Side-chain recognition of an ESAT-6-like protein by a nanobody

An aspartate on a helical face of the target, an ESAT-6-like protein, is the landmark of this site: a serine, a threonine and a leucine of the starting nanobody all converge on it. The structures here are modelled, and every effect on binding is a prediction drawn from them, not a measurement.

Target sequence: MSDQIRVSTETLQSRAREYGKAANDIRVILNNLQRLQNTLRTEWEGAAFEGFERQFLELKPKVENFADLMQQINTQLDKTAEAMKQNDQALSKNFGIQNG

Starting nanobody: DVQLVESGGGLVQPGGSLRLSCAASGRTFDDYIMGWFRQAPGKAREFVVAISLTGLTLDAVSLEGRFTISRDNAKNTVYLQINSLRPEDTAVYYCASGDYRTVFTGFDEDDVDYWGQGTLVTVSS

Predicted complex (target, then binder):
């Protein structure tokens, strides 16, 4: 195992936040598109729109799953950062570094 | 604990412009989706606009882009620029914030963690 692990817990938490931000942005875009679909439903009547709307309804859950994955990565990286912090604290106590 | 304080409301003429401010105090502003809602007399409170942590915006489609939100993270402040004001824009305008980790379906009232007390905008000739 290398002593050359260079990411700090704070850096890892900052990277984790980027995935959470991405998840939120994806959901905002999807919400905007859903609102646009709702508007078109009131303005556009007929079989052509029904096909267009069906395509959107099939796409929506895939985009939601992608956003959920980004949020899960945020959570996983945060848990990793917390584990690293606890390990560093344990090592410091063994060598007395935390008191010096 | 977060407190939101709106300012900038007042009486304006139709066709005019107004800029509202919302100053947040307390915790990390950076973790919050920020937005504006409004409530006209005798009406339900309605969504106006929101801004994500990265600056992506979500608008109410019926407002035709006349409302522009921006944020200044260094000053913990969000702004609402209202252009081409109409009498139907008369309302109490509320600043709202929600944690980015819990806002899943866009920004609606159920997602709001903190509300401001509101600032009145009156549009009359």
């Amino acid at each position: 195992m290398s002593d050359q692990i260079r990411v700090s817990t704070e850096t890892l938490q900052s990277r984790a936040r980027e995935y959470g931000k991405a998840a939120n942005d994806i959901r905002v875009i999807l919400n905007n598109l859903q609102r646009l679909q709702n508007t078109l439903r009131t303005e556009w009547e007929g079989a052509a729109f029904e096909g267009f709307e069906r395509q959107f309804l099939e796409l929506k859950p895939k985009v939601e799953n992608f956003a959920d994955l980004m949020q899960q990565i945020n959570t996983q990286l945060d848990k990793t950062a917390e584990a690293m912090k606890q390990n560093d604290q344990a090592l410091s106590k063994n060598f007395g570094i935390q008191n010096g | 604990d977060v407190q939101l304080v709106e300012s900038g409301g007042g009486l304006v003429q139709p066709g005019g412009s107004l800029r509202l401010s919302c100053a947040a105090s307390g915790r990390t502003f950076d973790d919050y989706i920020m937005g504006w809602f409004r409530q006209a007399p005798g009406k339900a409170r309605e969504f106006v606009v929101a801004i994500s942590l990265t600056g992506l915006t979500l608008d109410a489609v019926s407002l035709e882009g006349r409302f522009t939100i921006s944020r200044d993270n260094a000053k913990n402040t969000v702004y609402l620029q209202i252009n081409s004001l109409r009498p139907e824009d008369t309302a109490v305008y509320y600043c709202a914030s929600g944690d980015y980790r819990t806002v899943f379906t866009g920004f609606d009232e159920d997602d709001v963690d903190y509300w401001g007390q509101g600032t009145l905008v009156t549009v009359s000739s």

Numbering runs sequentially along each chain and follows no antibody scheme. At the outset, the binder's CDR2 loop covers that aspartate, target D25, and follows the helix to R35. CDR1 meets target R17 and N24, while CDR3 touches the target from R17 to N31 and reaches N74. Each candidate is made from the best design so far, the baseline, and compared with it.

1. The candidate carries S52->N and D59->G in CDR2. Binder S52 hydrogen-bonds to target D25, and D59 makes a backbone hydrogen bond to target R35. With these changes in place, the binder is predicted to bind better, and both enter the baseline. N52 bonds to target N24 as well as D25, and G59 keeps the backbone bond, although binder T105 loses its bond to target N31. An amide bridging neighbouring residues plausibly helps, but the changes are not separated here.

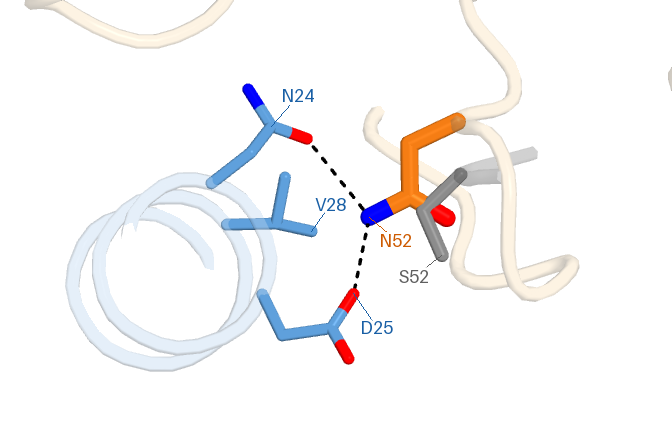
S52->N beside target N24, D25 and V28, with the old side chain in gray, the new one in orange and target residues in blue. Here and below, any dashes link polar atoms that lie close in one sampled model; only those that persist from model to model count as bonds in the text.

2. V103->R alters a CDR3 valine that only grazes target N24 and R27. The target is expected to be engaged better than by the baseline, and the change is kept. R103 lies against target R27 and forms a salt bridge with target D68. Its length and positive charge probably let it use an acidic partner beyond the reach of valine.

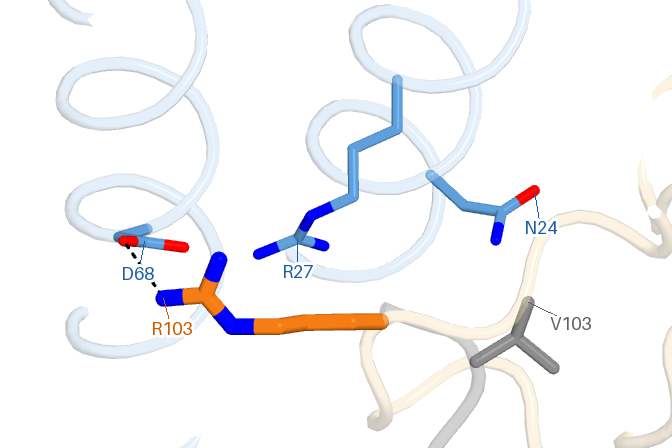
V103->R with target N24, R27 and D68.

3. L58->A and G59->D come together in CDR2, where L58 rests against target N31 and N32 and G59 has the backbone bond to target R35. The computed verdict is reduced binding, and the baseline stands. D59 keeps that bond and adds a salt bridge to R35, but A58 scarcely reaches the helix. The loss of leucine's packing may outweigh the new charge pair.

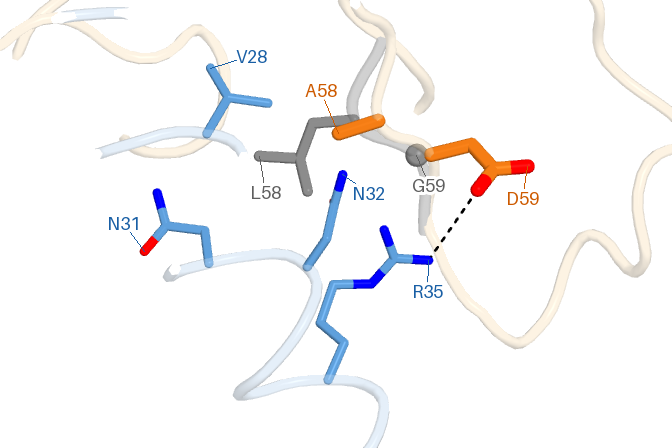
L58->A and G59->D with target V28, N31, N32 and R35.

4. D31->Y in CDR1 is paired with L53->F in CDR2. Binder D31 forms a salt bridge with target R17, and L53 leans on target K21. Together the changes greatly decrease predicted affinity, and neither is kept. The candidate cannot be placed reliably on the target. Loss of the charge pair or crowding by the aromatic rings could be responsible.

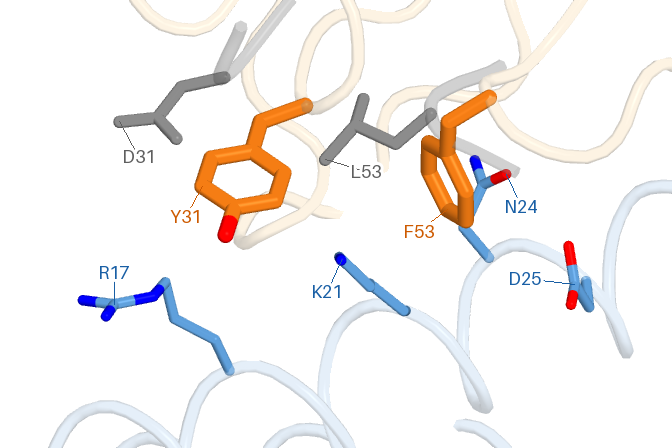
D31->Y and L53->F with target R17, K21, N24 and D25.

5. I33->Y replaces a CDR1 isoleucine that sits against target N24. Predicted binding moves sharply downward, so isoleucine stays. Y33 finds no lasting contact, although binder N52 now touches target V28. The long phenolic side chain seems unable to use the space that suits a compact, branched one.

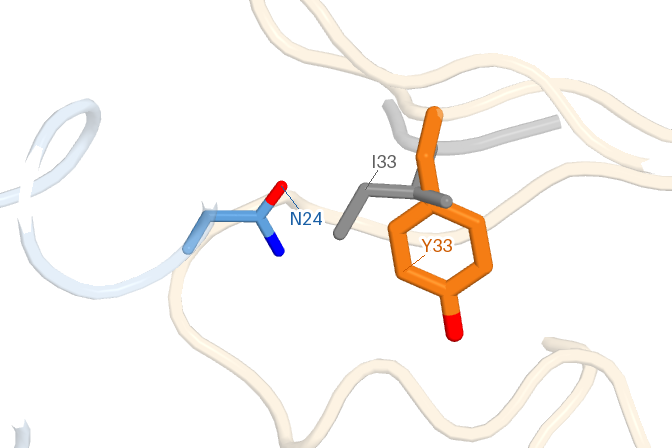
I33->Y beside target N24.

6. Y100->F and R101->Y alter adjacent CDR3 residues. Y100 lies across target R17, G20 and K21, and R101 makes a backbone hydrogen bond to target Q71. With both in place, the binder is expected to bind far worse, and the pair is dropped. F100 covers the same residues as tyrosine, while Y101 exchanges the Q71 bond for packing against target R17 and N74. The missing hydroxyl or arginine may matter, but the contacts do not explain so large a loss.

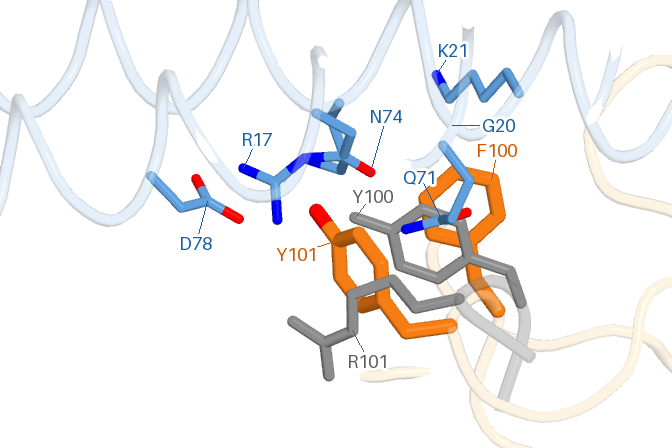
Y100->F and R101->Y with target R17, G20, K21, Q71 and N74.

7. T54->N in CDR2 accompanies F104->W in CDR3. T54 touches target K21 and D25 and hydrogen-bonds to the latter, while F104 has a backbone bond to target N24. In the model, the target is engaged better than by the baseline, and both changes are carried forward. N54 still bonds to and rests against D25, and W104 keeps the backbone bond. These similar contacts leave the gain unexplained, and neither change can claim it alone.

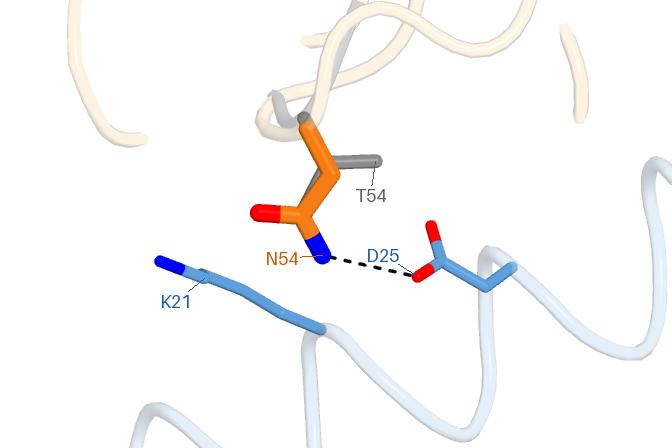
T54->N with target K21 and D25.

8. D30->P in CDR1 is combined with the reversion N52->S. Binder D30 makes a backbone hydrogen bond to target R17, and N52 bridges target N24 and D25. The predicted verdict is greatly reduced binding, leaving the baseline as it is. P30 has no stable contact, and S52 bonds only to D25. Either lost bond could contribute, as could proline's restriction of the loop backbone.

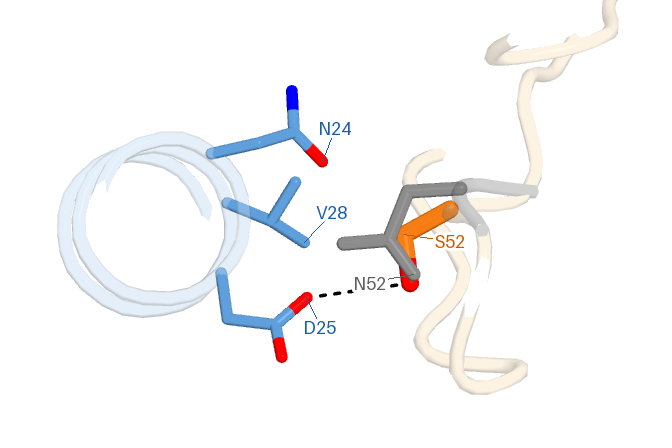
N52->S with target N24, D25 and V28.

9. N52->T, on its own, replaces the CDR2 amide that bonds to target N24 and D25. The change strongly decreases the binder's computed affinity and is not kept. T52 holds the D25 bond and meets target V28, but the bond to N24 is gone. An amide can donate and accept hydrogen bonds through separate atoms, and threonine's shorter reach apparently cannot span the same partners.

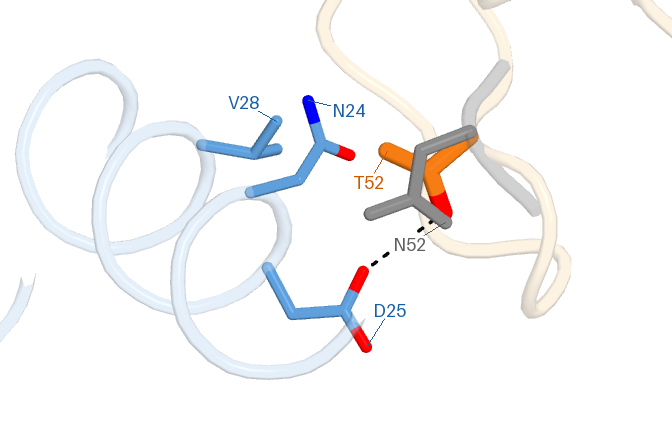
N52->T with target N24, D25 and V28.

10. Y100->D and W104->S exchange CDR3 aromatics for small polar residues. Y100 covers target R17, G20 and K21, and W104 has the backbone bond to target N24. Expected binding falls steeply, and both aromatics stay. No dependable bound arrangement emerges. Lost ring surface is a likely cause, for which an acid near the target's basic residues apparently does not compensate.

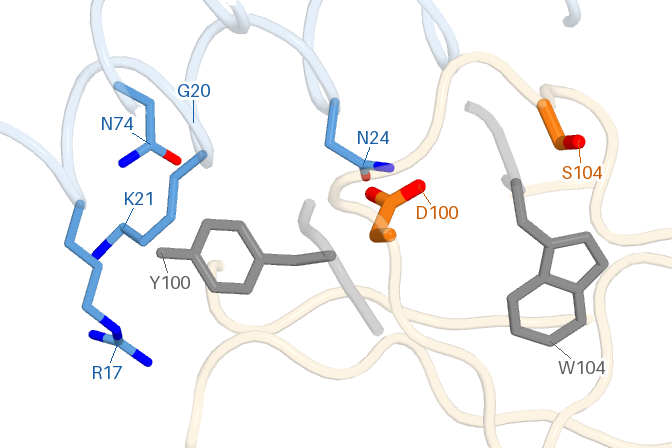
Y100->D and W104->S, laid onto the baseline's pose, with target R17, G20, K21, N24 and N74.

11. N52->T is joined by D111->T in CDR3. N52 links target N24 and D25, whereas D111 has no persistent target contact. With these changes, the binder is predicted to bind far worse, and neither is adopted. T52 again bonds to D25 and touches target V28, T111 remains unengaged, and binder T105 loses its hydrogen bond to target N31. Given candidate 9, the change at position 52 could suffice to explain the result.

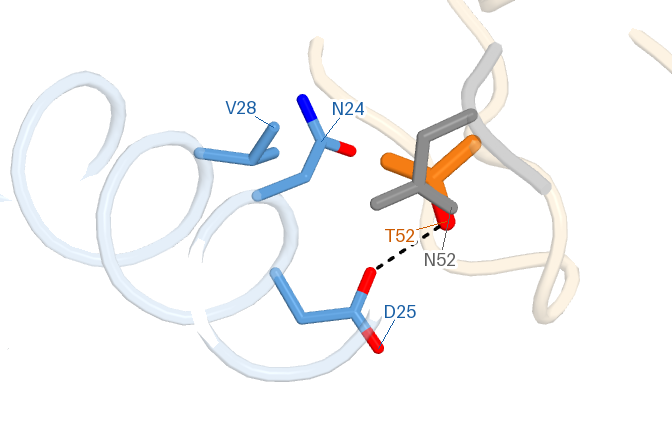
N52->T in this candidate, beside target N24, D25 and V28.

12. Y100->K puts lysine in place of the CDR3 ring lying over target R17, G20 and K21. The target is predicted to be engaged far worse than by the baseline, so tyrosine remains. The model settles on no convincing placement. Glycine leaves room on a helix for a flat ring, and a flexible cation probably fills that room poorly while being repelled by R17 and K21.

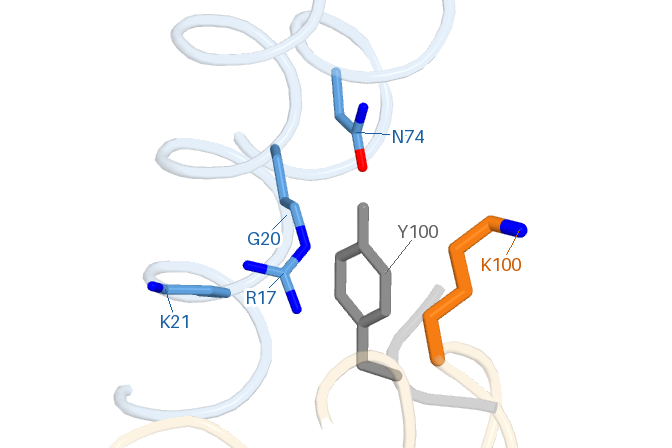
Y100->K, laid onto the baseline's pose, with target R17, G20, K21 and N74.

13. R103->Q and V112->F both fall in CDR3. R103 pairs with target D68 and lies against target R27, close to its like charge, while V112 makes no regular contact. The modelled verdict is reduced binding, and the baseline holds. Q103 only brushes R27, and F112 finds no partner. Binder W104 also loses its bond to target N24, and T105 its packing against target R27 and V28. Losing the salt bridge may loosen the loop, though an effect of F112 is not excluded.

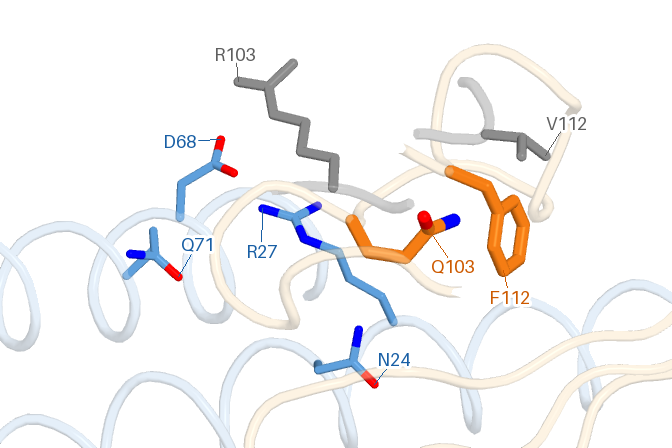
R103->Q and V112->F with target N24, R27, D68 and Q71.

14. N52->T is paired with L58->Q in CDR2. N52 bonds to target N24 and D25, and L58 rests on target N31, N32 and R35. The changes greatly decrease predicted affinity and are set aside. Q58 hydrogen-bonds to N31 and R35 and lies against R35, and binder L56 gains contact with target V28. T52 again meets D25 and V28 but lacks the N24 bond, a loss that the new contacts seemingly cannot offset.

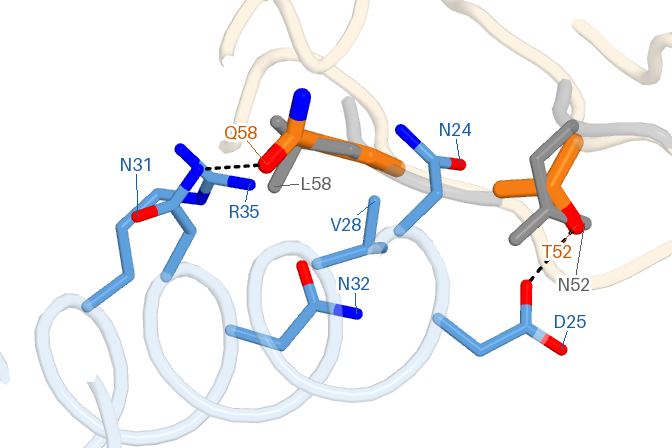
N52->T and L58->Q with target N24, D25, V28, N31, N32 and R35.

15. R103->V restores the starting valine where arginine contacts target R27 and D68. The direction of predicted binding is downward, and arginine is retained. V103 merely skims target N24. Binder W104 gains packing against target R27, but binder I33, L58 and T105 lose theirs against target N24, N32 and V28, respectively. As candidate 2 suggests, arginine's salt bridge and packing appear to outweigh any repulsion from R27.

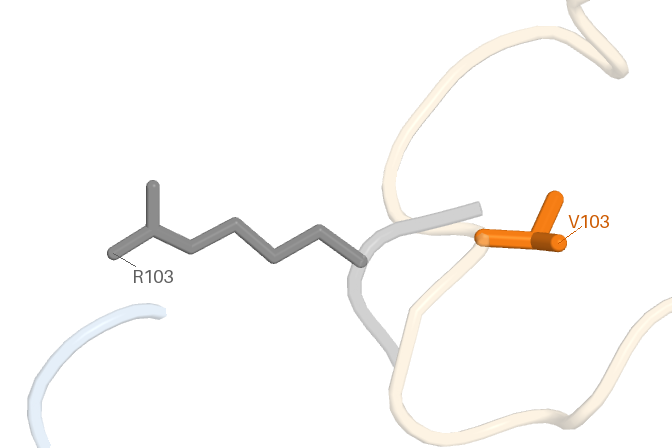
R103->V, with the baseline binder laid onto the candidate's pose and no target residue near enough to be drawn.

16. N54->W replaces a CDR2 asparagine that touches and hydrogen-bonds to target D25. With this change, the binder is expected to bind far worse, and asparagine stays. No trustworthy pose is obtained. Threonine and asparagine are both small and both bond to D25, so the indole is probably too bulky to take their place.

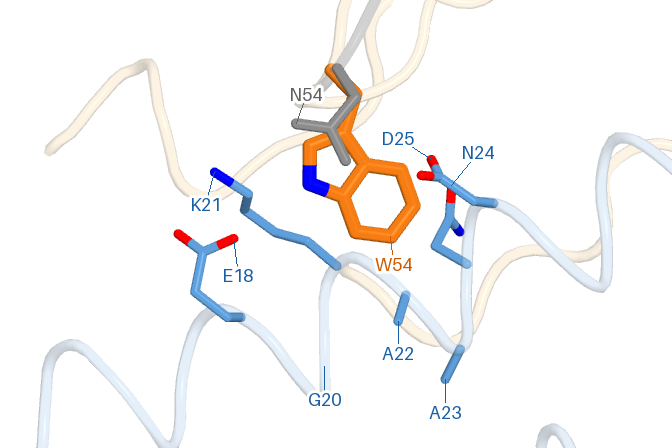
N54->W, laid onto the baseline's pose, with target residues including K21, N24 and D25.

The best design is candidate 7, which carries S52->N, T54->N, D59->G, V103->R and F104->W. It is predicted to bind far better than the starting nanobody, with moderate confidence in the modelled interface.

Final nanobody: DVQLVESGGGLVQPGGSLRLSCAASGRTFDDYIMGWFRQAPGKAREFVVAINLNGLTLGAVSLEGRFTISRDNAKNTVYLQINSLRPEDTAVYYCASGDYRTRWTGFDEDDVDYWGQGTLVTVSS

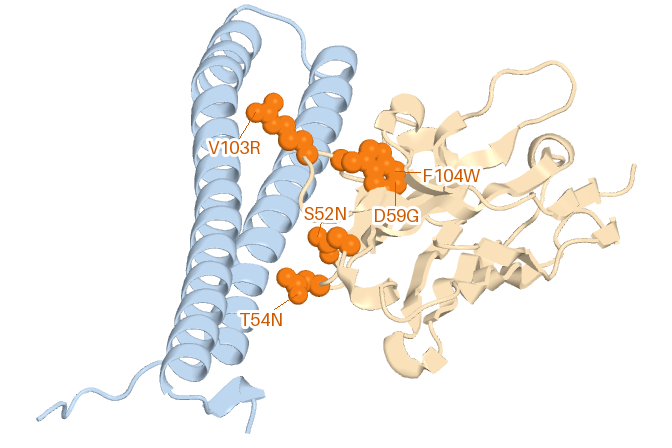
The whole final complex, with the target in pale blue, the binder in pale orange and side chains that differ from the start as orange spheres.

At the centre of this site, the predictions favor compact hydrogen-bonding side chains: asparagine at binder position 52 to bridge target N24 and D25, and a small polar residue at 54 to meet D25. In CDR3 they favor tyrosine at 100, over target R17, G20 and K21, and arginine at 103, reaching target D68. Isoleucine at binder position 33 supplies packing against target N24. Support for binder D31, L53, L58, G59 and W104 comes only from paired changes and is less certain.

The predictions disfavor large aromatics at binder positions 33 and 54, a short hydroxyl side chain at 52, lysine in place of the ring at 100, and shorter neutral residues at 103. They favor preserving the central hydrogen bonds and the packing around them over trading either for extra polar contacts with target R35.